User: An arginine, long and positively charged, stands on a helix at the site I'm looking at, close to a glutamate and an aspartate. The target is a GntR-family DNA-binding transcriptional regulator from Alphaproteobacteria, and the binder is a nanobody.

Target: MSASRETASHIADSLKSEMLSGDLAPGQRLGEAALAERFSVSRGPIRDALSRLVEIGIAVSVPNVGTRVREFTQSEARELYELRETLEAEAAGLAARRSNQVEKDALVSLTYVSEDRFGPGGQGTDNDFHLELARMSGNGLLLRLLSEQLYPQLMLLRIHSRNATGRLGKALNEHHGICDAVVSGDPELASILMRRHVQNSWKSFCDRMDYAGAAPKTKQGQLT

Starting nanobody: EVQLVESGGGLVQAGGSLRLSCAASGSISSALLVGWYRQAPGKQRVVVASITSSGGAGYSNSVKGRFTISRDNAKNTVYLQMNSLKPEDTAVYYCWLYFFSGESYWGQGTQVTVSS

Predicted starting complex, target first:
């Protein structure tokens, strides 16, 4: 059955890529019969692939309705950013303590990359900076939690909500500050700067989604 | 192991252009970063430009707008187009690759000299 398992894994990766590119819209139904026809496979590998996407947290299985691309409520988005804040601050601090010079040089290079978007298979430069910090932390569990669950969910959330990039320059300047602290070997400063960076990212996300200040807008709320 | 060979360096007048190439002996398609560093006389080696596997490019402030990095994964080659060169761009330019595994590889360098 390794061919069937490999097929399910391939299907899951393909669907994940489409979700994270926006080709499969938030809330869109992931119908087993239609997908089985599309991929020219039985329904078994499709169910296995969809189960993997539910485990990652980017699809939801609704009883008597089926599986859909996940839509985040305002509360769920807040929870994601709260957890991101804690885990990424710790990753930055550990990276400052544990990383070697080669890793520090690579982090510096990543801060000069100008593209700040998420794409299929981890193609976004913001994702690369944060993933490298997680790897540099030397904490394998932290890396797995971020790379396999938190970041796919964050990528999906951001694609659904993306309107403008008015904060891109400020975000890149914040990356420089975090990088300087890591390169200097200052764990407490790296951790604090990353925490503030994630807090600023949350504020910017709220402004784009119109969460702060006024009553919730119906544009996004009608879909949740 | 991957070996890197730079070419395209030389002497050029201020305001001129050069194109550096870096040929890799192995695949560069899975490298997290591919890029160029430079080391001016008496100074430390510093990043000039880098490009990720997704094609996102970044530049140091001193070269932004003047230099363009690109990669050709099919040819395992990285390029640096250097325009509007200044005397302060005089340095040995090094190609490097960095993989998500933490492994990295450097070229031997190519001299660029910009005369006023």
């Amino acid at each position: 059955m390794s061919a069937s398992r490999e097929t399910a894994s391939h299907i899951a990766d393909s669907l994940k890529s489409e979700m994270l590119s926006g080709d499969l819209a938030p809330g869109q139904r992931l119908g087993e019969a239609a997908l089985a026809e599309r991929f020219s496979v039985s329904r078994g590998p499709i169910r296995d692939a969809l189960s993997r996407l539910v485990e990652i947290g980017i699809a939801v299985s609704v009883p008597n309705v089926g599986t859909r691309v996940r839509e985040f409520t305002q509360s769920e988005a807040r929870e994601l950013y709260e957890l991101r804040e804690t885990l990424e601050a710790e990753a930055a601090g550990l990276a400052a303590r544990r990383s070697n010079q080669v890793e520090k040089d690579a982090l510096v290079s990543l801060t000069y990359v100008s593209e700040d978007r998420f794409g299929p298979g981890g193609q976004g430069t913001d994702n690369d900076f944060h993933l490298e910090l997680a790897r540099m932390s030397g904490n394998g569990l932290l890396l797995r939690l971020l790379s396999e669950q938190l970041y796919p969910q964050l990528m999906l959330l951001r694609i659904h909500s993306r309107n403008a990039t008015g904060r891109l320059g400020k975000a890149l300047n914040e990356h420089h500050g975090i990088c300087d602290a890591v390169v200097s070997g200052d764990p407490e400063l790296a951790s604090i700067l990353m925490r503030r960076h994630v807090q600023n990212s949350w504020k910017s996300f709220c402004d784009r989604m119109d969460y702060a200040g006024a009553a919730p807008k119906t544009k996004q709320g009608q879909l949740t | 192991e991957v070996q890197l060979v730079e070419s395209g360096g030389g002497l050029v007048q201020a305001g001129g252009s050069l194109r550096l190439s870096c040929a890799a002996s192995g695949s560069i398609s899975s490298a997290l970063l591919v890029g160029w560093y430079r080391q001016a006389p008496g100074k430390q080696r510093v990043v000039v430009a880098s490009i990720t596997s997704s094609g996102g490019a970044g530049y140091s402030n001193s070269v932004k707008g003047r230099f363009t990095i690109s990669r050709d994964n099919a040819k395992n080659t990285v390029y640096l187009q250097m325009n509007s060169l200044k005397p302060e761009d005089t340095a040995v330019y090094y190609c490097w690759l960095y993989f998500f595994s933490g492994e990295s590889y450097w070229g031997q360098g190519t001299q660029v000299t910009v005369s006023s």

How do they meet?

Advisor: Every complex here is modelled, and every binding outcome is a prediction drawn from those models. Numbering is sequential along each chain, with no antibody scheme.

The arginine is target R135, and the acids are E132 and D128. The nanobody's CDR3 hydrogen-bonds to R135 and E132, while CDR1 lies against target A106, S109, L110, D128 and E132. CDR2 and the framework reach target Y112, V113 and S114. This is our initial working design.

User: What does S50L+G56W+G58Y do in the nanobody?

Advisor: Predicted binding is greatly reduced. These small CDR2 residues only graze the target, around S109 and V113. With larger ones the model cannot place the nanobody reliably, perhaps for lack of room.

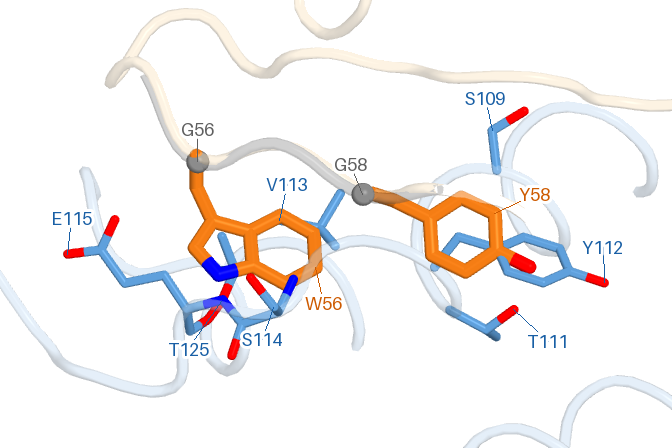
G56W and G58Y, laid onto the earlier pose near target Y112, V113 and S114, with old side chains gray, new ones orange and target residues blue. Each close-up shows one of several predicted models, with close polar atoms joined by dashes; only those that persist from model to model count as bonds in the text.

User: How about S54T+G102V+S104I?

Advisor: It scores far below the working design. Binder S54 skims target D128, while G102 and S104 in CDR3 lie near the target's V102. All become branched, but with no dependable complex I cannot say which swap hurts.

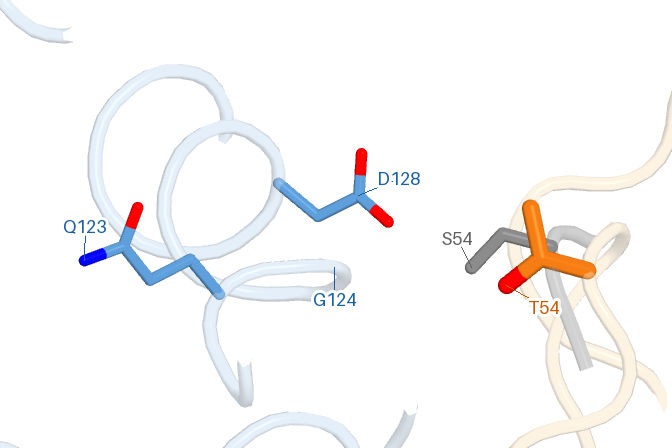
S54T beside target Q123, G124 and D128.

User: And G102Y alone?

Advisor: This variant is less likely to bind, by the model. The tyrosine rests against target R135 and hydrogen-bonds to it, where glycine hardly reaches. However, binder F100 loses its backbone bond to R135, and L32 leaves target D128. The new contacts seem not to repay those losses.

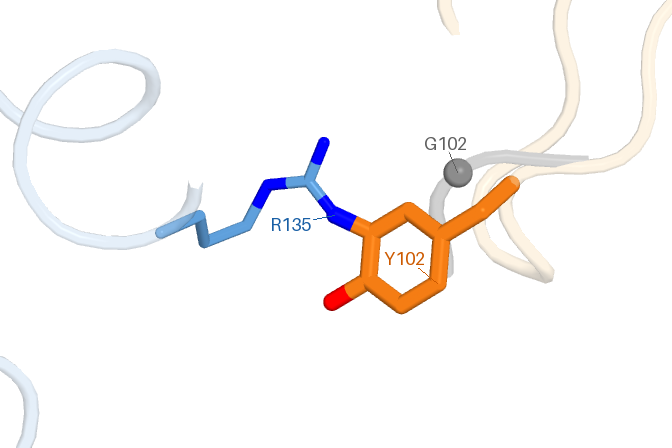
G102Y beside target R135.

User: What happens with L32P+T52E+G102I?

Advisor: Predicted binding is sharply reduced, and the docking is uncertain. The swaps remove the CDR1 leucine that covers target L110, D128 and E132, and put a charge where binder T52 meets the nonpolar target V113. Either could be costly, as could the isoleucine.

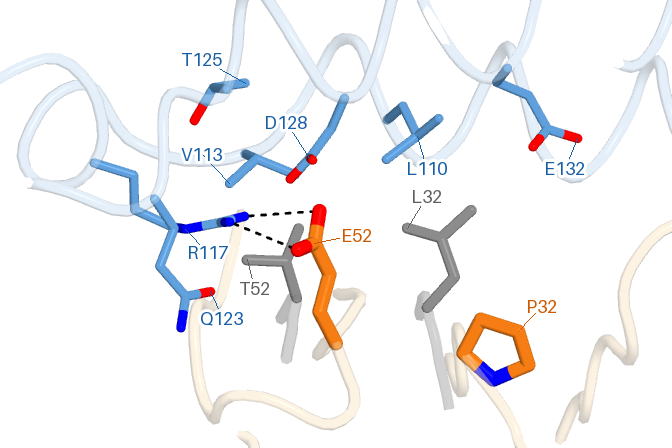
T52E and L32P among target L110, V113, D128 and E132.

User: What about G58K+Y98D+S101N?

Advisor: The model makes it much less likely to bind and finds no convincing arrangement. Binder G58 and S101 are peripheral, but Y98 lies against target V102 and A106 and hydrogen-bonds to E132 and R135. A short aspartate near the acidic E132 is a plausible culprit, though not an isolated one.

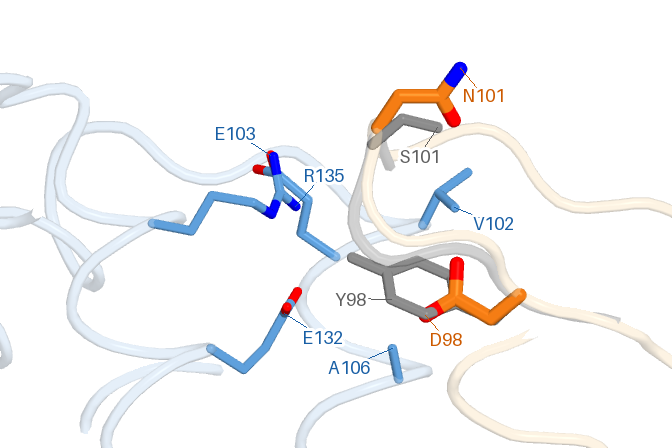
Y98D and S101N, laid onto the earlier pose near target A106, E132 and R135.

User: And Y59F+Y98K+G102H?

Advisor: This scores far below the working design, with no trustworthy placement. Binder Y59 only brushes target Y112, and G102 contributes little contact. Lysine at 98 could in principle pair with target E132, but it gives up the ring and brings a positive charge near R135. The other swaps may share the blame.

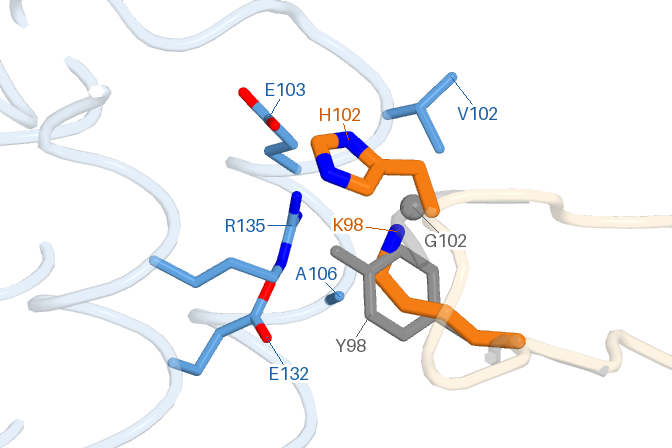
Y98K and G102H, laid onto the earlier pose near target V102, E132 and R135.

User: What does L32Y+L33I+G102Y give?

Advisor: Predicted binding is improved, and this becomes the working design. Binder Y32 trades leucine's contacts for a hydrogen bond to the backbone of target D128 and a place against R135. I33 keeps target A106 and L110 but leaves S109. Y102 lies against target E103 and R135, bonding to the arginine's backbone. Elsewhere, binder T52 now touches and hydrogen-bonds to D128, and S60 meets target Y112.

G102Y alone scores below the start, so the CDR1 swaps apparently matter, though their shares cannot be separated.

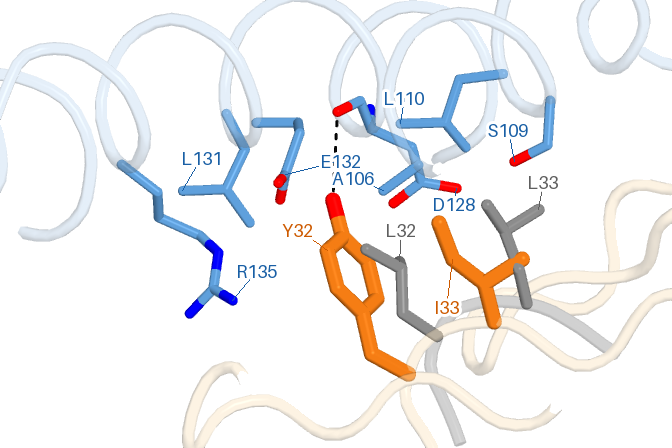
L32Y and L33I among target A106, L110, D128 and R135.

User: From there, what about G56I+F100L+Y102G?

Advisor: Predicted binding is greatly reduced, and no clear pose emerges. Binder Y102's contacts with target E103 and R135 go with its side chain, and F100, whose backbone bonds to R135, loses its ring. Isoleucine also adds bulk near target V113 and T125. Any of these could contribute.

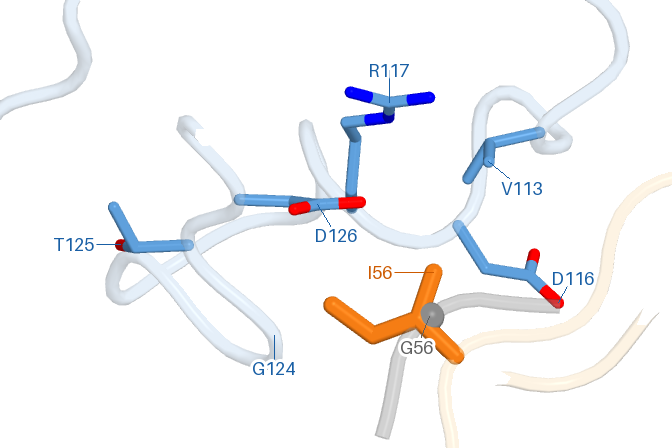
G56I near target V113, D116 and T125.

User: And Y102R?

Advisor: It scores below the working design. The arginine keeps the bond to target R135's backbone and forms a salt bridge with E103. But it no longer rests against R135, and binder Y98 loses its hydrogen bond there. A neutral ring probably makes a better neighbour for R135 than another positive charge.

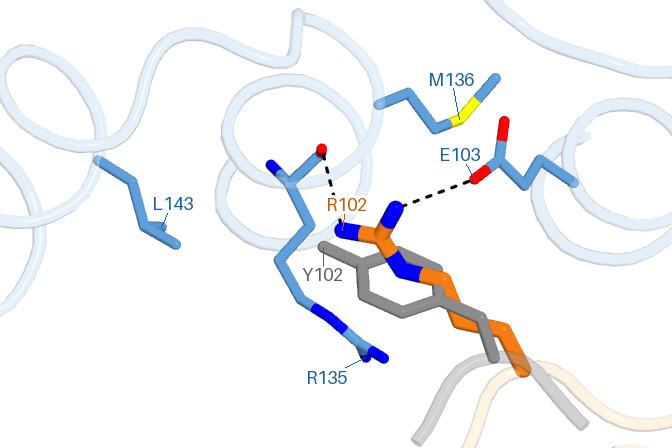
Y102R near target E103 and R135.

User: How does S50T+S54L+G56V fare?

Advisor: By the model, it is far less likely to bind. In the working design, binder S50 hydrogen-bonds to the backbone of target S109, and S54 to D128. Leucine cannot make the latter bond, and the other swaps add branching close to the target. With no reliable complex, those remain possible causes.

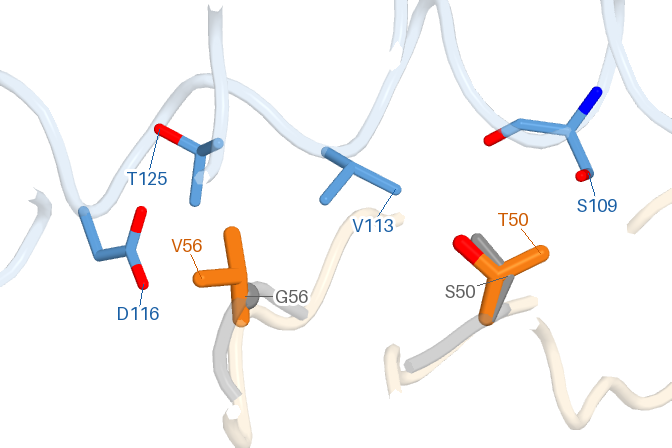
G56V and S50T, laid onto the earlier pose near target S109, V113 and T125.

User: What about Y32Q?

Advisor: Predicted binding is reduced. Glutamine hydrogen-bonds to target E132 and R135, replacing tyrosine's bond to the D128 backbone and its ring contact with R135. Binder T52 also loosens against D128, and Y98 loses its bond to R135. Glutamine may compete for Y98's partner while covering less surface.

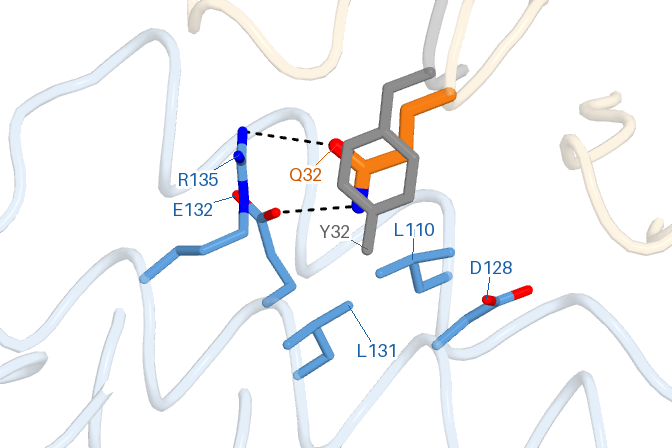
Y32Q among target D128, E132 and R135.

User: And T52F?

Advisor: The variant scores far below the working design. Phenylalanine reaches target L110, V113 and T125, but threonine's hydrogen bond and contact with D128 disappear. Nearby contacts rearrange: binder V47 gains target V113, Y59 bonds to S114 through the backbones, and S60 leaves Y112. The added nonpolar contact seems a poor trade for a small hydroxyl beside the aspartate.

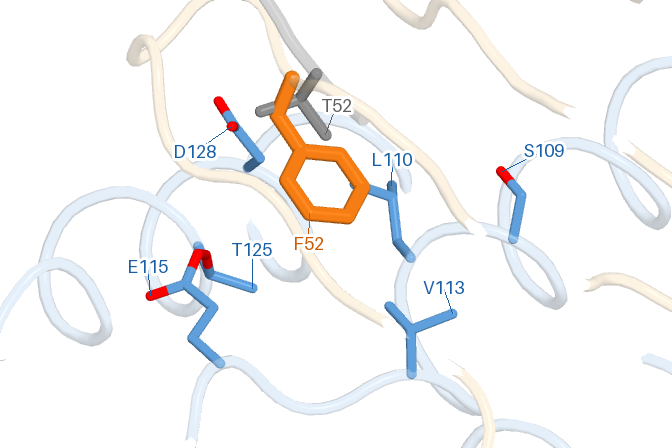
T52F among target L110, V113, T125 and D128.

User: What does W96L do?

Advisor: It makes binding much less likely, by the model. This tryptophan at the base of CDR3 lies against target D105 and A106, and with leucine the nanobody finds no settled position. An alanine leaves the helix surface fairly open, so a broad ring may be needed to cover it.

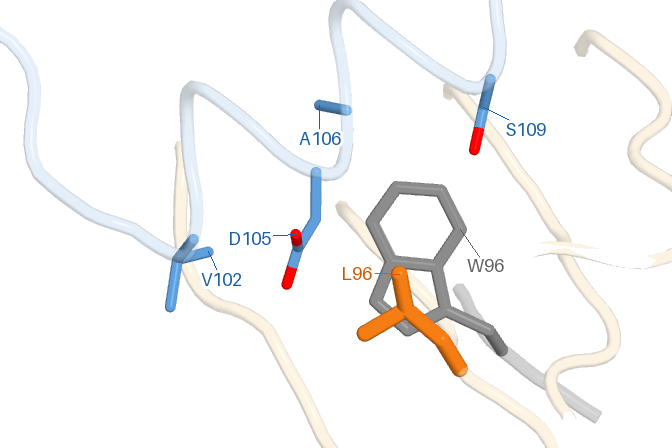
W96L near target D105, A106 and S109.

User: How about Y32L+F100Y+S104G?

Advisor: Predicted binding is strongly reduced. Binder L32 only grazes target E132 and R135, without tyrosine's bond to D128. Y100 leans on R135 but lacks F100's backbone bond, and position 104 stays marginal. Although binder S50 gains contact with target S109, Y98 and Y102 lose their bonds to R135, and Y102 leaves E103. The network around the arginine comes apart, with no single swap clearly responsible.

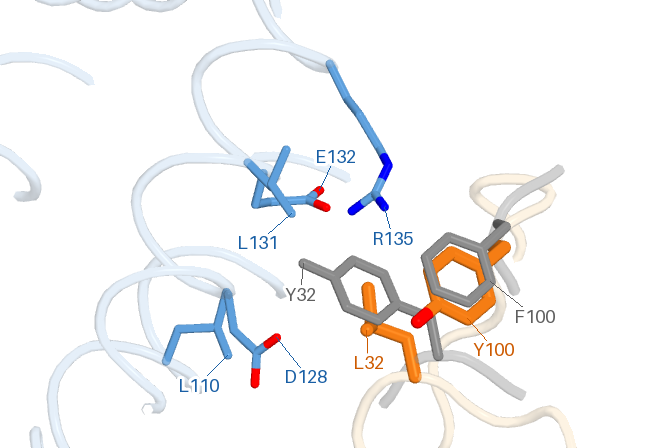
Y32L and F100Y near target D128, E132 and R135.

User: And Y32F?

Advisor: It scores above the working design and takes its place. Without the hydroxyl, the ring gives up its bond to target D128's backbone and its contact with R135, and lies along D128 and E132 instead. Binder Y37 and W96 also lose their contacts with target D105. The contacts alone don't explain the gain, but the hydroxyl appears dispensable.

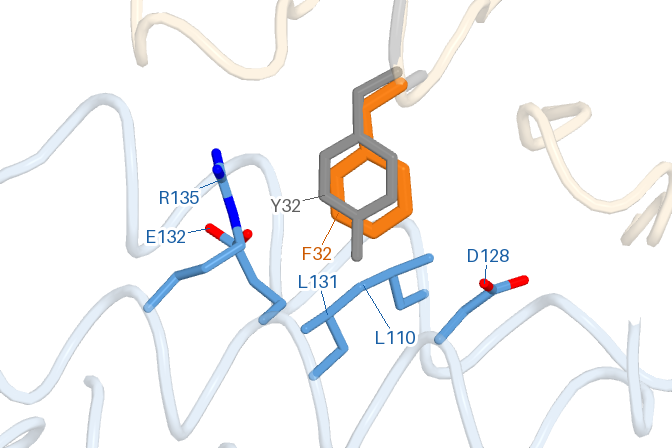
Y32F among target D128, E132 and R135.

User: What happens with Y98L?

Advisor: Predicted binding is greatly reduced. Leucine keeps target A106 but loses V102 and the hydrogen bonds to E132 and R135. The nanobody shifts, bringing binder V47 to target V108, while T52 loosens against D128, and F100 and Y102 lose their bonds to R135. The tyrosine seems to hold its neighbours in position too.

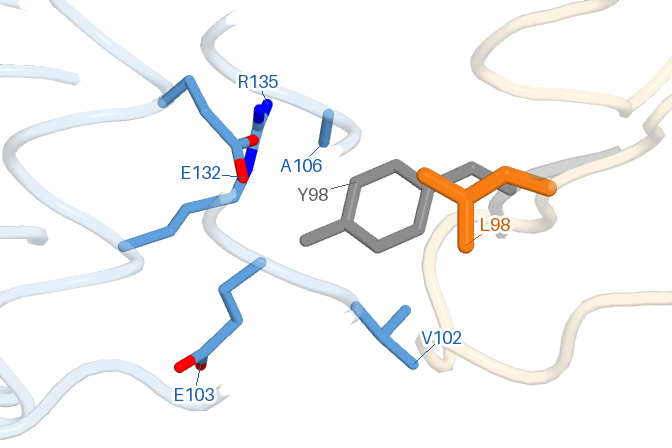
Y98L near target V102, A106, E132 and R135.

User: And Y98R?

Advisor: This variant is far less likely to bind, by the model, and has no credible docked position. Arginine might pair with target E132, but it would also sit near R135. It probably cannot match tyrosine's mix of a ring against V102 and A106 and a neutral hydroxyl that suits both charges.

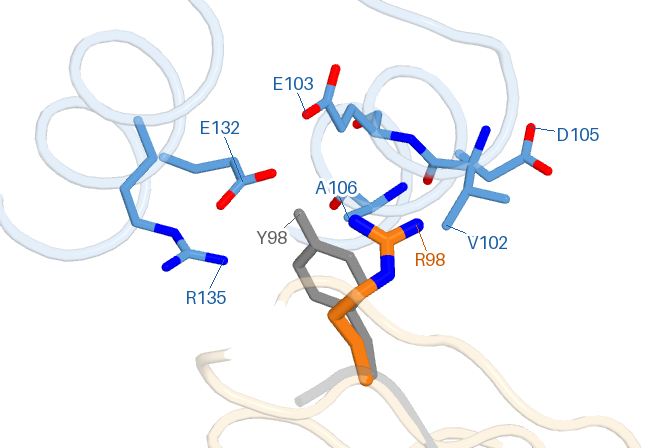
Y98R, laid onto the earlier pose near target A106, E132 and R135.

User: What about F32P?

Advisor: It scores far below the working design. The ring's contacts with target D128 and E132 give way to a backbone hydrogen bond with N127, and the pose moves. Binder W96 gains target D105 and F100 leans on R135, but T52 and S54 both lose their bonds to D128. Proline's small, rigid ring may reshape CDR1 and displace CDR2 with it.

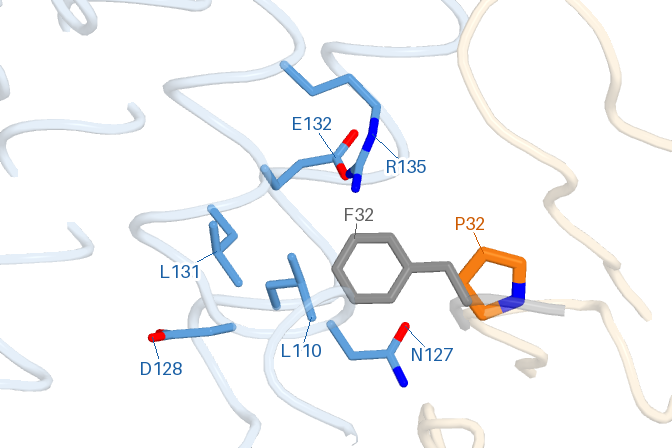
F32P near target N127, D128 and E132.

User: Which design comes out best overall?

Advisor: The one carrying L32F+L33I+G102Y relative to the start. Its predicted binding is greatly improved, and its interface is modelled with confidence.

Final nanobody: EVQLVESGGGLVQAGGSLRLSCAASGSISSAFIVGWYRQAPGKQRVVVASITSSGGAGYSNSVKGRFTISRDNAKNTVYLQMNSLKPEDTAVYYCWLYFFSYESYWGQGTQVTVSS

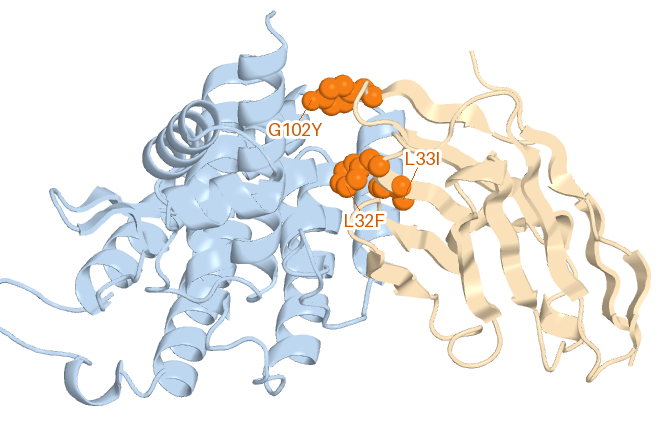
The whole final complex, with the target pale blue, the binder pale orange and side chains that differ from the start as orange spheres.

User: So what does this target want from a binder?

Advisor: The predictions favor aromatic rings along its helices, with neutral hydrogen-bonding groups around its charges. Binder Y98 is central, spanning target V102, A106, E132 and R135, and W96 covers A106 beside it. F100's backbone and Y102 also engage R135, though Y102 appears in an improved design only together with the CDR1 swaps.

In CDR1, they favor phenylalanine at 32, against target D128 and E132, over tyrosine, with glutamine and proline poorer choices. Nonpolar I33 covers target A106 and L110, although its own effect is never isolated.

In CDR2, they favor small hydroxyl side chains: T52 and S54 for target D128, and S50 for the S109 backbone. Binder V47, S60 and the Y59 backbone hold target Y112.

They argue against shrinking the rings at binder positions 96 and 98, placing arginine at 98 or 102 near target R135, and adding bulk to CDR2, though that last evidence comes mostly from combined swaps. A new salt bridge or extra contact tends not to help predicted binding when it costs the hydrogen bonds around target R135 or those from CDR2 to D128.